# Antibody Fv substitutions against a DUF2849 domain-containing protein

Target, a DUF2849 domain-containing protein from Alphaproteobacteria: MNDVTEDCSEYVVTANEVLSGDTVFRAADDEWVRGIDAAAVLKCEDTGFVALGEAQKDEHANIVMGAYLVEVSREGGAIRPVHIRERIRALGPTVRADLARAAQGFSTSEVVDQ

Starting Fv, with heavy (HC) and light (LC) chains each numbered sequentially: VH: QVQLQESGPGLVAPSQSLSITCTVSGFSLTSYSVNWVRQPPGKGLEWLGMILSSGKTFYNSALKSRLSISKDNSKSQVFLKMNSLHTDDTARYYCARNFRFQMGYWGQGTTLTVSS VL: DIVLTQSPASLSASVGETVTITCRASGNVGYQLAWYQQKQGKSPQLLVYSADNLRDGVPSRFSGSGSGTQYSLKINSLQPEDFGSYYCQHFYGFSYTFGGGTKLEIK

A model of the two together, with the target as the first chain:
């Protein structure tokens, strides 16, 4: 079944930085970044497994804690978590009455409302 | 339709070696990873190892010295080998394909009894 | 290594009751936690992935929750087909780890 990989989901690795408690994402250079749009996007299972396993070495070293994979998609080129809980974790809470501020593109680097 | 089927010897003497084959259909081993899991009678699940689509392998550290996982992509087969069998290795052995990084598709399992 | 401790080890309940099974991780596992069901004499089946995502076809009476080190599987209004064993599972250090299991029996 040669075309099953075309249905692969995309993922990022996320964790919490031990010293700050901040939400962080794994970048392509094995750095941890605070903005999800700077994260490495991992396509399909095997790439995700390797990246998660490498990130967990930093967990063992007490750099981060709670490393896991988050499914993402592209929204106008931006990386966005599929699940609402992860979207809030990455971008901040959504206030429906307050969506106009987020739609104006306001950002303190890592916060974009749904 | 994704299917996995294990086949093995059934009964083996202590100190001998085990070889179990997982034959898969409905997906390509070049696209998906496969895990091996065992379950002793009346006990819980124990992960043994996995082989990635790339052929890279990872093993349960407690059993690593006795385990070898390999595959033949063209035959749609994954192989589990275990050396120096003990009666404690008596279990049902499963192969399982991942779904969302979890074991979403399982074979029916094959029973191995290690007895003199 | 992350150790997963399930409680209770066994549980008796009647059809129609609500039960909760817990899984404690020895370290923070985030949302990288799964739940499996194994009916007597059958292969395990994945119920929940990513802590709270139900796999397609799993009845909505099942729900997963938790984060960090504490996780739960809740089964509302038990049905006869829900009795069996339940396992939590995490991926860490290129290895999978299962919890010890919880056996759910009919009262």
């Amino acid at each position: 079944m040669n075309d099953v990989t075309e249905d692969c989901s995309e993922y990022v690795v996320t964790a919490n930085e031990v010293l700050s408690g901040d939400t962080v994402f794994r970048a392509a250079d094995d750095e941890w970044v605070r903005g999800i749009d700077a994260a490495a996007v991992l396509k399909c299972e095997d790439t995700g497994f390797v990246a998660l396993g490498e990130a967990q070495k930093d967990e063992h070293a007490n750099i981060v804690m709670g490393a896991y994979l988050v499914e993402v998609s592209r929204e106008g080129g931006a990386i966005r978590p599929v699940h609402i809980r992860e979207r809030i974790r990455a971008l901040g809470p959504t206030v429906r009455a307050d969506l106009a501020r987020a739609a104006q593109g306001f950002s303190t680097s890592e916060v974009v409302d749904q | 339709q994704v299917q996995l089927q294990e086949s093995g010897p059934g009964l083996v003497a202590p100190s001998q070696s085990l070889s179990i084959t997982c034959t898969v259909s409905g997906f390509s081993l070049t696209s998906y990873s496969v895990n091996w899991v065992r379950q002793p009678p009346g006990k819980g699940l124990e992960w043994l190892g996995m082989i990635l689509s790339s052929g890279k392998t990872f093993y349960n550290s407690a059993l690593k010295s006795r385990l070898s996982i390999s595959k033949d992509n063209s035959k749609s087969q994954v192989f589990l080998k275990m050396n120096s069998l003990h009666t404690d290795d008596t279990a049902r052995y499963y192969c399982a394909r991942n779904f969302r990084f979890q074991m979403g598709y399982w074979g029916q399992g094959t029973t191995l009894t290690v007895s003199s | 290594d992350i150790v997963l401790t399930q409680s209770p080890a066994s549980l008796s309940a009647s059809v129609g009751e609500t039960v909760t099974i817990t899984c404690r991780a020895s370290g923070n596992v985030g949302y990288q936690l799964a739940w499996y069901q194994q009916k007597q004499g059958k292969s395990p089946q994945l119920l929940v992935y990513s802590a709270d995502n139900l796999r397609d076809g799993v009845p909505s009476r099942f729900s997963g929750s938790g984060s960090g080190t504490q996780y739960s599987l809740k089964i509302n209004s038990l049905q006869p087909e829900d009795f069996g064993s339940y396992y939590c599972q995490h991926f860490y250090g290129f290895s999978y780890t299962f919890g010890g299991g919880t056996k759910l029996e009919i009262k």

All structures and outcomes here were predicted computationally, and none was tested experimentally.

## 1. LC Tyr31→Arg and LC Phe94→Gly

In the starting design, the first reference, LC Tyr31 (CDR-L1) lay against target Tyr68 and Arg85, and LC Phe94 (CDR-L3) covered helical target residues Val50, Gly53 and Glu54. The mutant ranked lower and was dropped. The pose moved, leaving Arg31 only grazing target Arg85 and Gly94 grazing target Phe49. Losing the ring against the helix may have contributed.

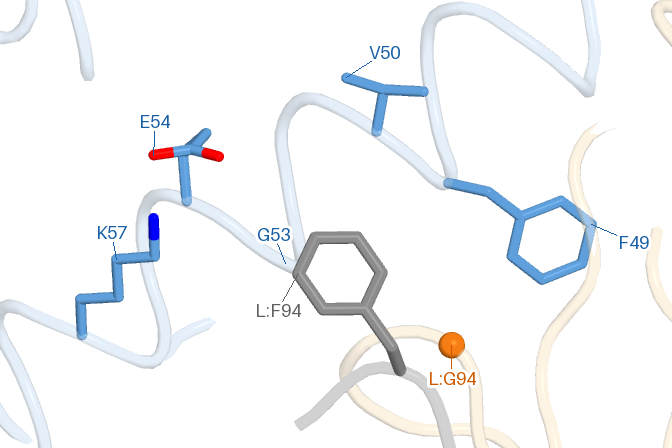
LC Phe94→Gly near target Phe49, Val50 and Gly53, with the old side chain gray, the new orange and the target blue. Dashes in these pictures mark polar contacts in a single prediction; the text goes by what most predictions agree on, which may be fewer bonds.

## 2. HC Asn98→Tyr and HC Phe101→Lys

In CDR-H3, HC Asn98 touched target Phe49, while HC Phe101 nestled among target Tyr11, Glu45, Gly48, Phe49 and Leu69. Predicted binding was far weaker, and the reference stayed. No reliable pose emerged. A charge in this largely nonpolar pocket or crowding by tyrosine could be responsible.

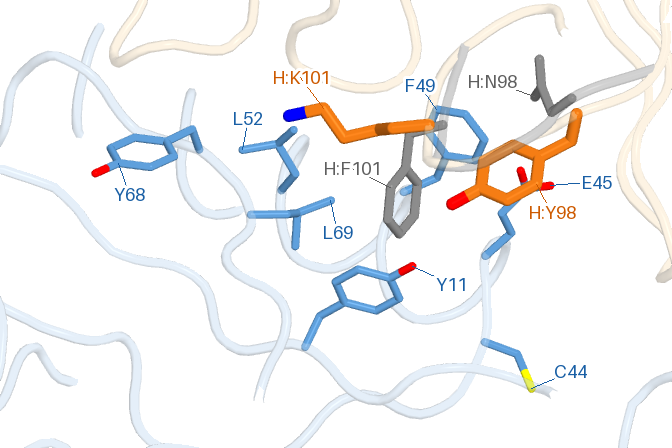
HC Asn98→Tyr and Phe101→Lys overlaid on the reference pose, near target Tyr11, Phe49 and Leu69.

## 3. HC Asn98→Thr and LC Gln32→Asn

HC Asn98 bordered target Phe49, and LC Gln32 (CDR-L1) touched target Leu52 and Tyr68 and hydrogen-bonded to the Leu69 backbone. The mutant ranked about level and was not adopted. Thr98 kept Phe49 and hydrogen-bonded to target Glu45, while the shorter Asn32 retained only Tyr68. A small, neutral residue seemed tolerable at HC 98.

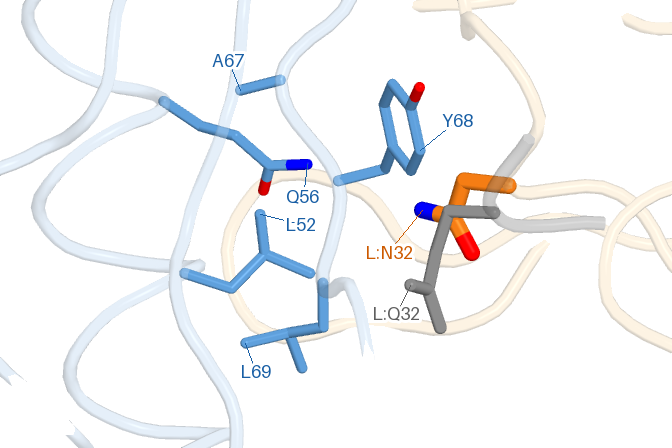
LC Gln32→Asn near target Leu52, Tyr68 and Leu69.

## 4. HC Asn98→Asp

This substitution added a negative charge to the residue beside target Phe49. The modelled interaction became much weaker, and the mutant was discarded. It could not be placed confidently. Since aspartate matches asparagine in size, repulsion from nearby target Glu45 or the cost of burying a charge was the likely cause.

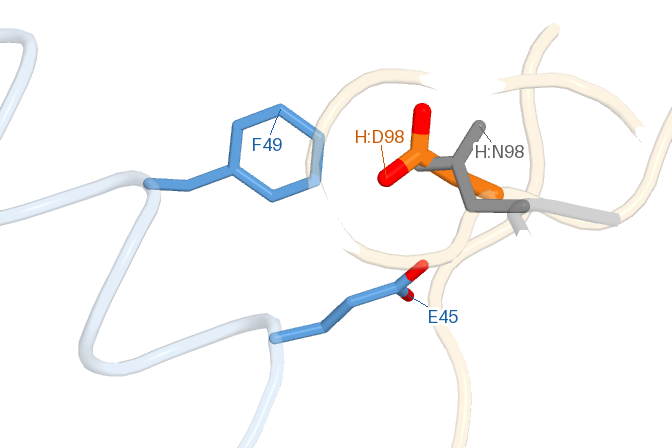
HC Asn98→Asp overlaid on the reference pose, near target Glu45 and Phe49.

## 5. HC Ser28→Gly and HC Leu52→Phe

HC Ser28 (CDR-H1) had no consistent contact, and HC Leu52 (CDR-H2) rested on target Asp46. The reference stood, as predicted binding was weaker. Gly28 remained uninvolved, while Phe52 reached target Phe49 and Val50 as well as Asp46. The added contacts did not explain the decline.

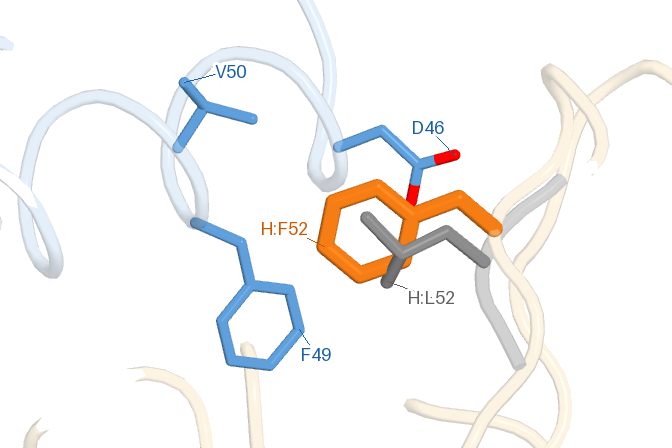
HC Leu52→Phe near target Asp46, Phe49 and Val50.

## 6. HC Tyr32→His and LC Phe91→His

HC Tyr32 (CDR-H1) brushed target Val4. LC Phe91 (CDR-L3) packed against target Phe49 and Leu52, its backbone hydrogen-bonding to Gln56. This mutant ranked lower and was set aside. His32 brushed target Glu6, and His91 made no lasting contact. That lost packing may have mattered here, though neither substitution was isolated.

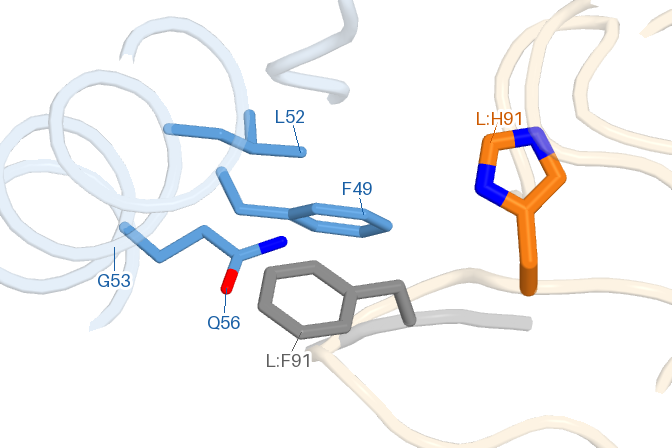
LC Phe91→His near target Phe49, Leu52 and Gln56.

## 7. HC Lys56→Arg and LC Tyr31→Arg

HC Lys56 (CDR-H2) had no regular partner, and LC Tyr31 leaned on target Tyr68 and Arg85. Predicted binding was essentially unchanged, so the reference remained. Arg56 skimmed target Val50. Arg31 kept both of tyrosine's partners and formed a salt bridge with target Glu86, perhaps offset by repulsion from Arg85.

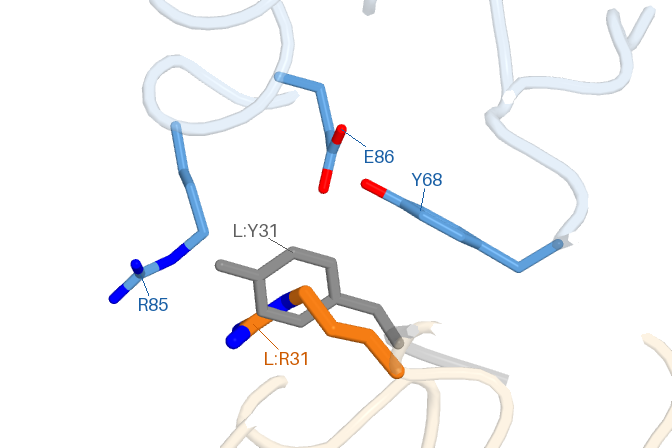
LC Tyr31→Arg near target Tyr68, Arg85 and Glu86.

## 8. HC Leu52→Arg and HC Phe101→Met

HC Leu52 sat against target Asp46, and HC Phe101 filled the pocket lined by target Tyr11, Phe49 and Leu69. The modelled interaction weakened, and neither substitution was kept. Arg52 formed a salt bridge with Asp46, but HC Ser53 lost its hydrogen bonds there. Met101 missed target Tyr11 and Gly48 and lost the backbone hydrogen bond to Glu45, suggesting a poorer fit than the ring.

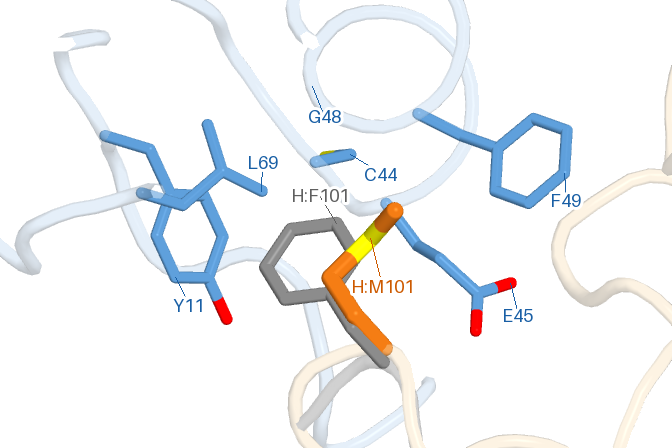
HC Phe101→Met near target Tyr11, Glu45, Phe49 and Leu69.

## 9. LC Tyr31→Arg and LC Phe91→His

LC Tyr31 contacted target Tyr68 and Arg85, and LC Phe91 contacted target Phe49, Leu52 and Gln56. The pair ranked far lower and was abandoned. With no dependable pose, contacts offered no explanation. Replacing both rings may have removed too much packing from this particular reference.

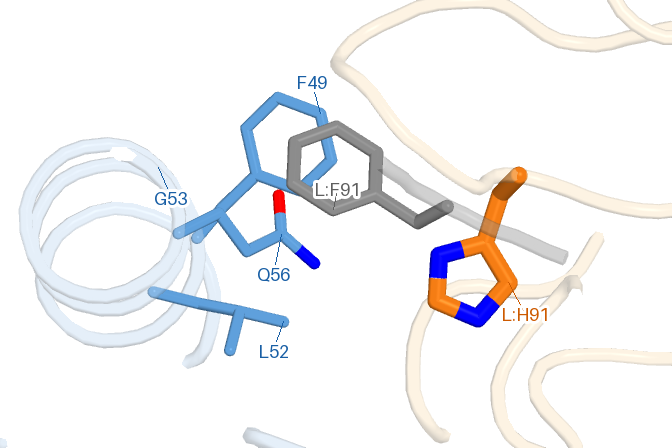
LC Phe91→His near target Phe49, Leu52 and Gln56.

## 10. LC Gln32→Asn

LC Gln32 spanned target Leu52 and Tyr68 and reached the Leu69 backbone. Predicted binding was stronger, and this mutant became the reference. Asn32 only lightly touched those residues and target Gln56 and Ala67. HC Phe58 and LC Phe94 gained contact with target Phe49, although LC Phe91 lost its hydrogen bond to Gln56. The shorter amide may have let the Fv settle around Phe49. In hindsight, HC Thr98 probably masked this benefit in mutant 3.

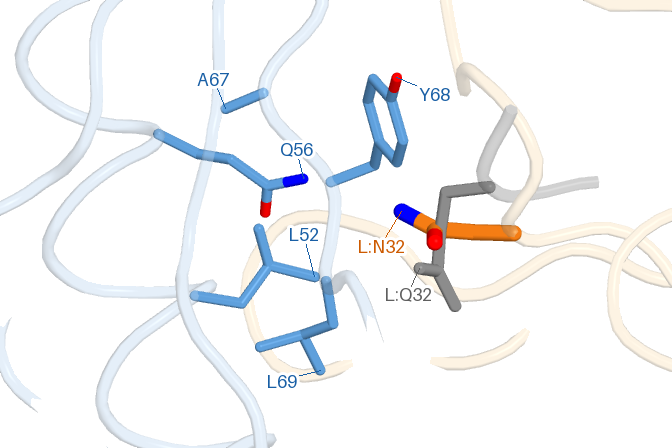
LC Gln32→Asn near target Leu52, Ala67, Tyr68 and Leu69.

## 11. HC Ser53→Arg and LC Tyr31→Glu

HC Ser53 (CDR-H2) hydrogen-bonded to target Asp46 through backbone and side chain, and LC Tyr31 met target Tyr68 and Arg85. The mutant ranked lower and went no further. Arg53 traded those hydrogen bonds for a salt bridge. Glu31 lay against target Val70 and the like-charged Glu86, and HC Phe58 and LC Phe91 both left target Phe49. Repulsion and lost packing plausibly outweighed the new ion pair.

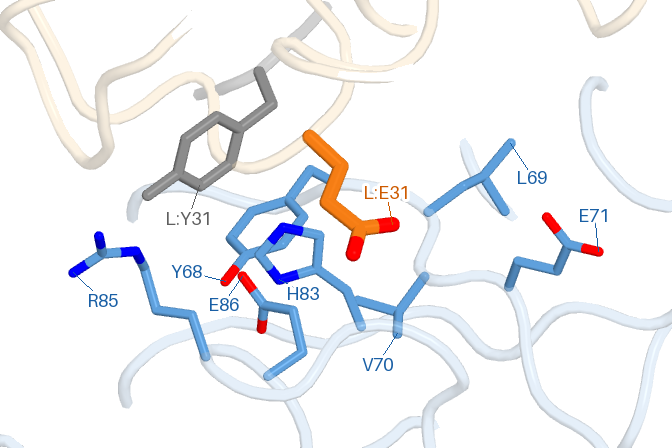
LC Tyr31→Glu near target Tyr68, Val70, Arg85 and Glu86.

## 12. LC Asn32→Ile and LC Phe94→Trp

LC Asn32 sat loosely by target Leu52 and Tyr68, and LC Phe94 covered target Phe49, Val50, Gly53 and Glu54. The modelled interaction got weaker, leaving the reference in place. Ile32 packed against Leu52 and Tyr68. Trp94 hydrogen-bonded to the Phe49 backbone and extended to target Lys57, but no longer packed against Phe49 or Val50. HC Phe58 also left Phe49, so the branched isoleucine may have undone the closer seating.

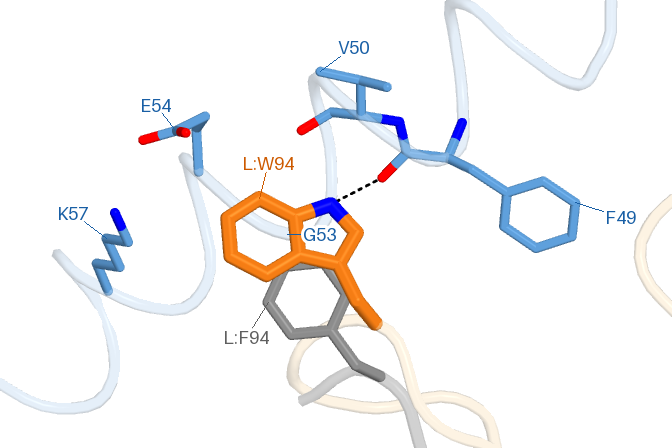
LC Phe94→Trp near target Phe49, Gly53, Glu54 and Lys57.

## 13. LC Asn28→Asp and LC Phe94→Asp

LC Asn28 (CDR-L1) touched Gly66 in a target loop, and LC Phe94 lay along the target helix. Predicted binding was much weaker, and the mutant was rejected. Asp28 kept Gly66, but the pose changed and Asp94 barely reached target Gln56. A short carboxylate probably suited neither the nonpolar helix face nor nearby target Glu54.

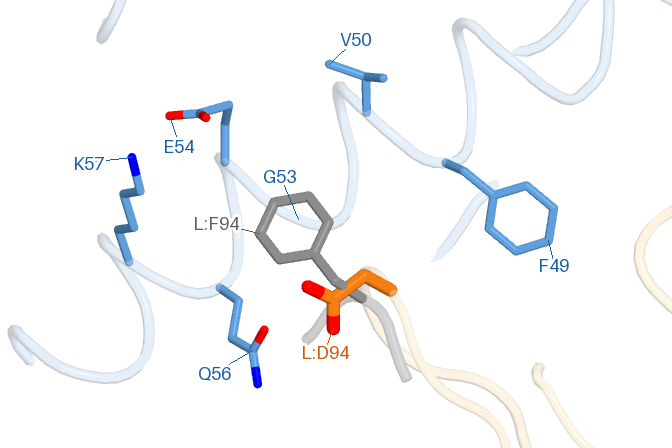
LC Phe94→Asp near target Val50, Glu54 and Gln56.

## 14. LC Tyr31→Arg and LC Phe94→Trp

LC Tyr31 rested on target Tyr68 and Arg85, and LC Phe94 on target Phe49, Val50, Gly53 and Glu54. The modelled interaction grew stronger, making this the new reference. Trp94 kept all those contacts, added target Lys57 and hydrogen-bonded to the Phe49 and Val50 backbone. Arg31 held Tyr68 despite nearby Arg85, and LC Asn32 gained a hydrogen bond to the target Ala67 backbone. The indole's broad face and NH donor probably helped, though the substitutions were not separated.

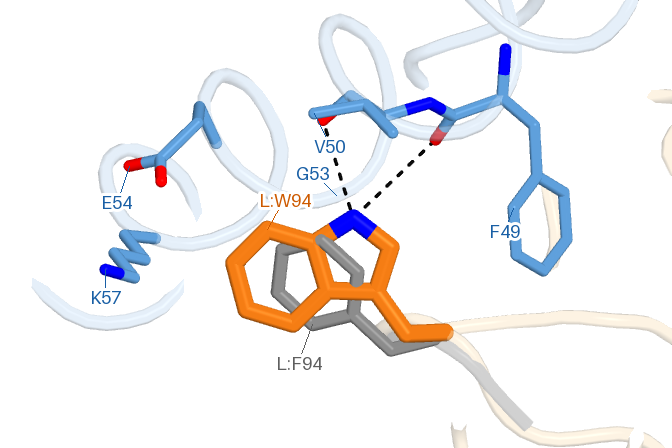
LC Phe94→Trp near target Phe49, Val50, Gly53 and Lys57.

## 15. HC Gln102→Ser and LC Phe91→His

HC Gln102 (CDR-H3) made no persistent contact, and LC Phe91 packed against target Phe49 and Leu52. The mutant ranked higher and was carried forward. Ser102 stayed off the target, and His91 kept only Phe49, so these contacts did not explain the gain. Unlike in mutants 6 and 9, histidine was accompanied by HC Ser102, LC Asn32 and LC Trp94, which may have accommodated it.

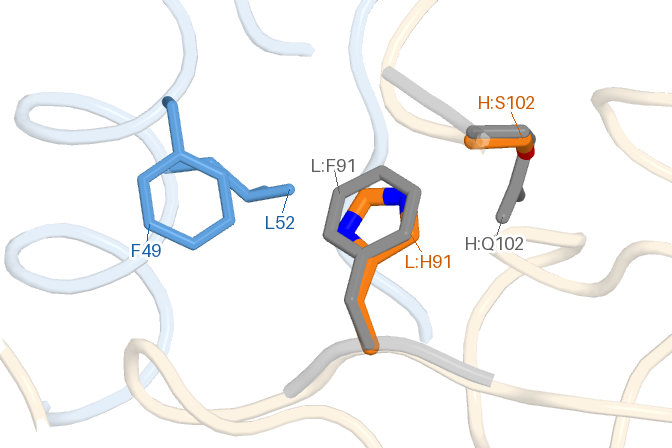
LC Phe91→His and HC Gln102→Ser near target Phe49 and Leu52.

## The final design and the target's preferences

Mutant 15 was the best overall, ranking far above the start with a confidently predicted interface. It carried HC Gln102→Ser and LC Tyr31→Arg, Gln32→Asn, Phe91→His and Phe94→Trp.

Final Fv: VH: QVQLQESGPGLVAPSQSLSITCTVSGFSLTSYSVNWVRQPPGKGLEWLGMILSSGKTFYNSALKSRLSISKDNSKSQVFLKMNSLHTDDTARYYCARNFRFSMGYWGQGTTLTVSS VL: DIVLTQSPASLSASVGETVTITCRASGNVGRNLAWYQQKQGKSPQLLVYSADNLRDGVPSRFSGSGSGTQYSLKINSLQPEDFGSYYCQHHYGWSYTFGGGTKLEIK

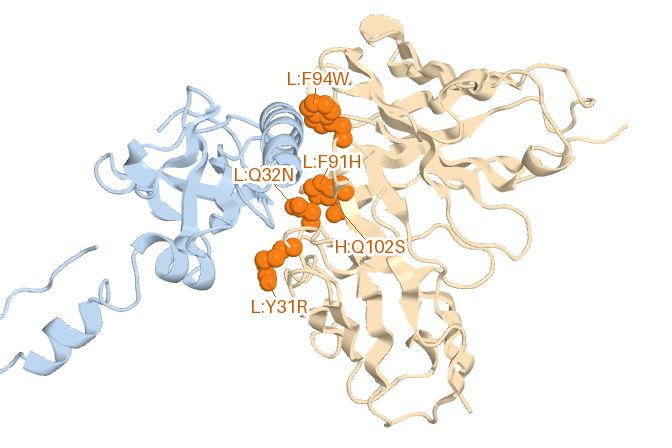
The final complex, with the target pale blue, the Fv pale orange and substituted side chains as orange spheres.

The predictions favored enclosing target Phe49, here with HC Met50, Phe58 and Phe101 and LC His91, Trp94 and Tyr96. They favored a phenyl ring at HC 101, a large aromatic along the helix at LC 94, and a short amide at LC 32 beside target Ala67 and Tyr68. HC Ser53 hydrogen-bonded to target Asp46, while salt bridges joined HC Arg100 to target Glu71 and LC Asp52 to target Arg85.

The clearest thing to avoid was a negative charge at HC 98, where small, neutral residues fared best. Glycine or aspartate at LC 94, glutamate at LC 31, isoleucine at LC 32, lysine or methionine at HC 101, and larger residues at HC 52 or 53 also ranked lower, though always in pairs. LC Arg31 and His91 appeared in both higher- and lower-ranked mutants, so the predictions favored them only in the right surroundings.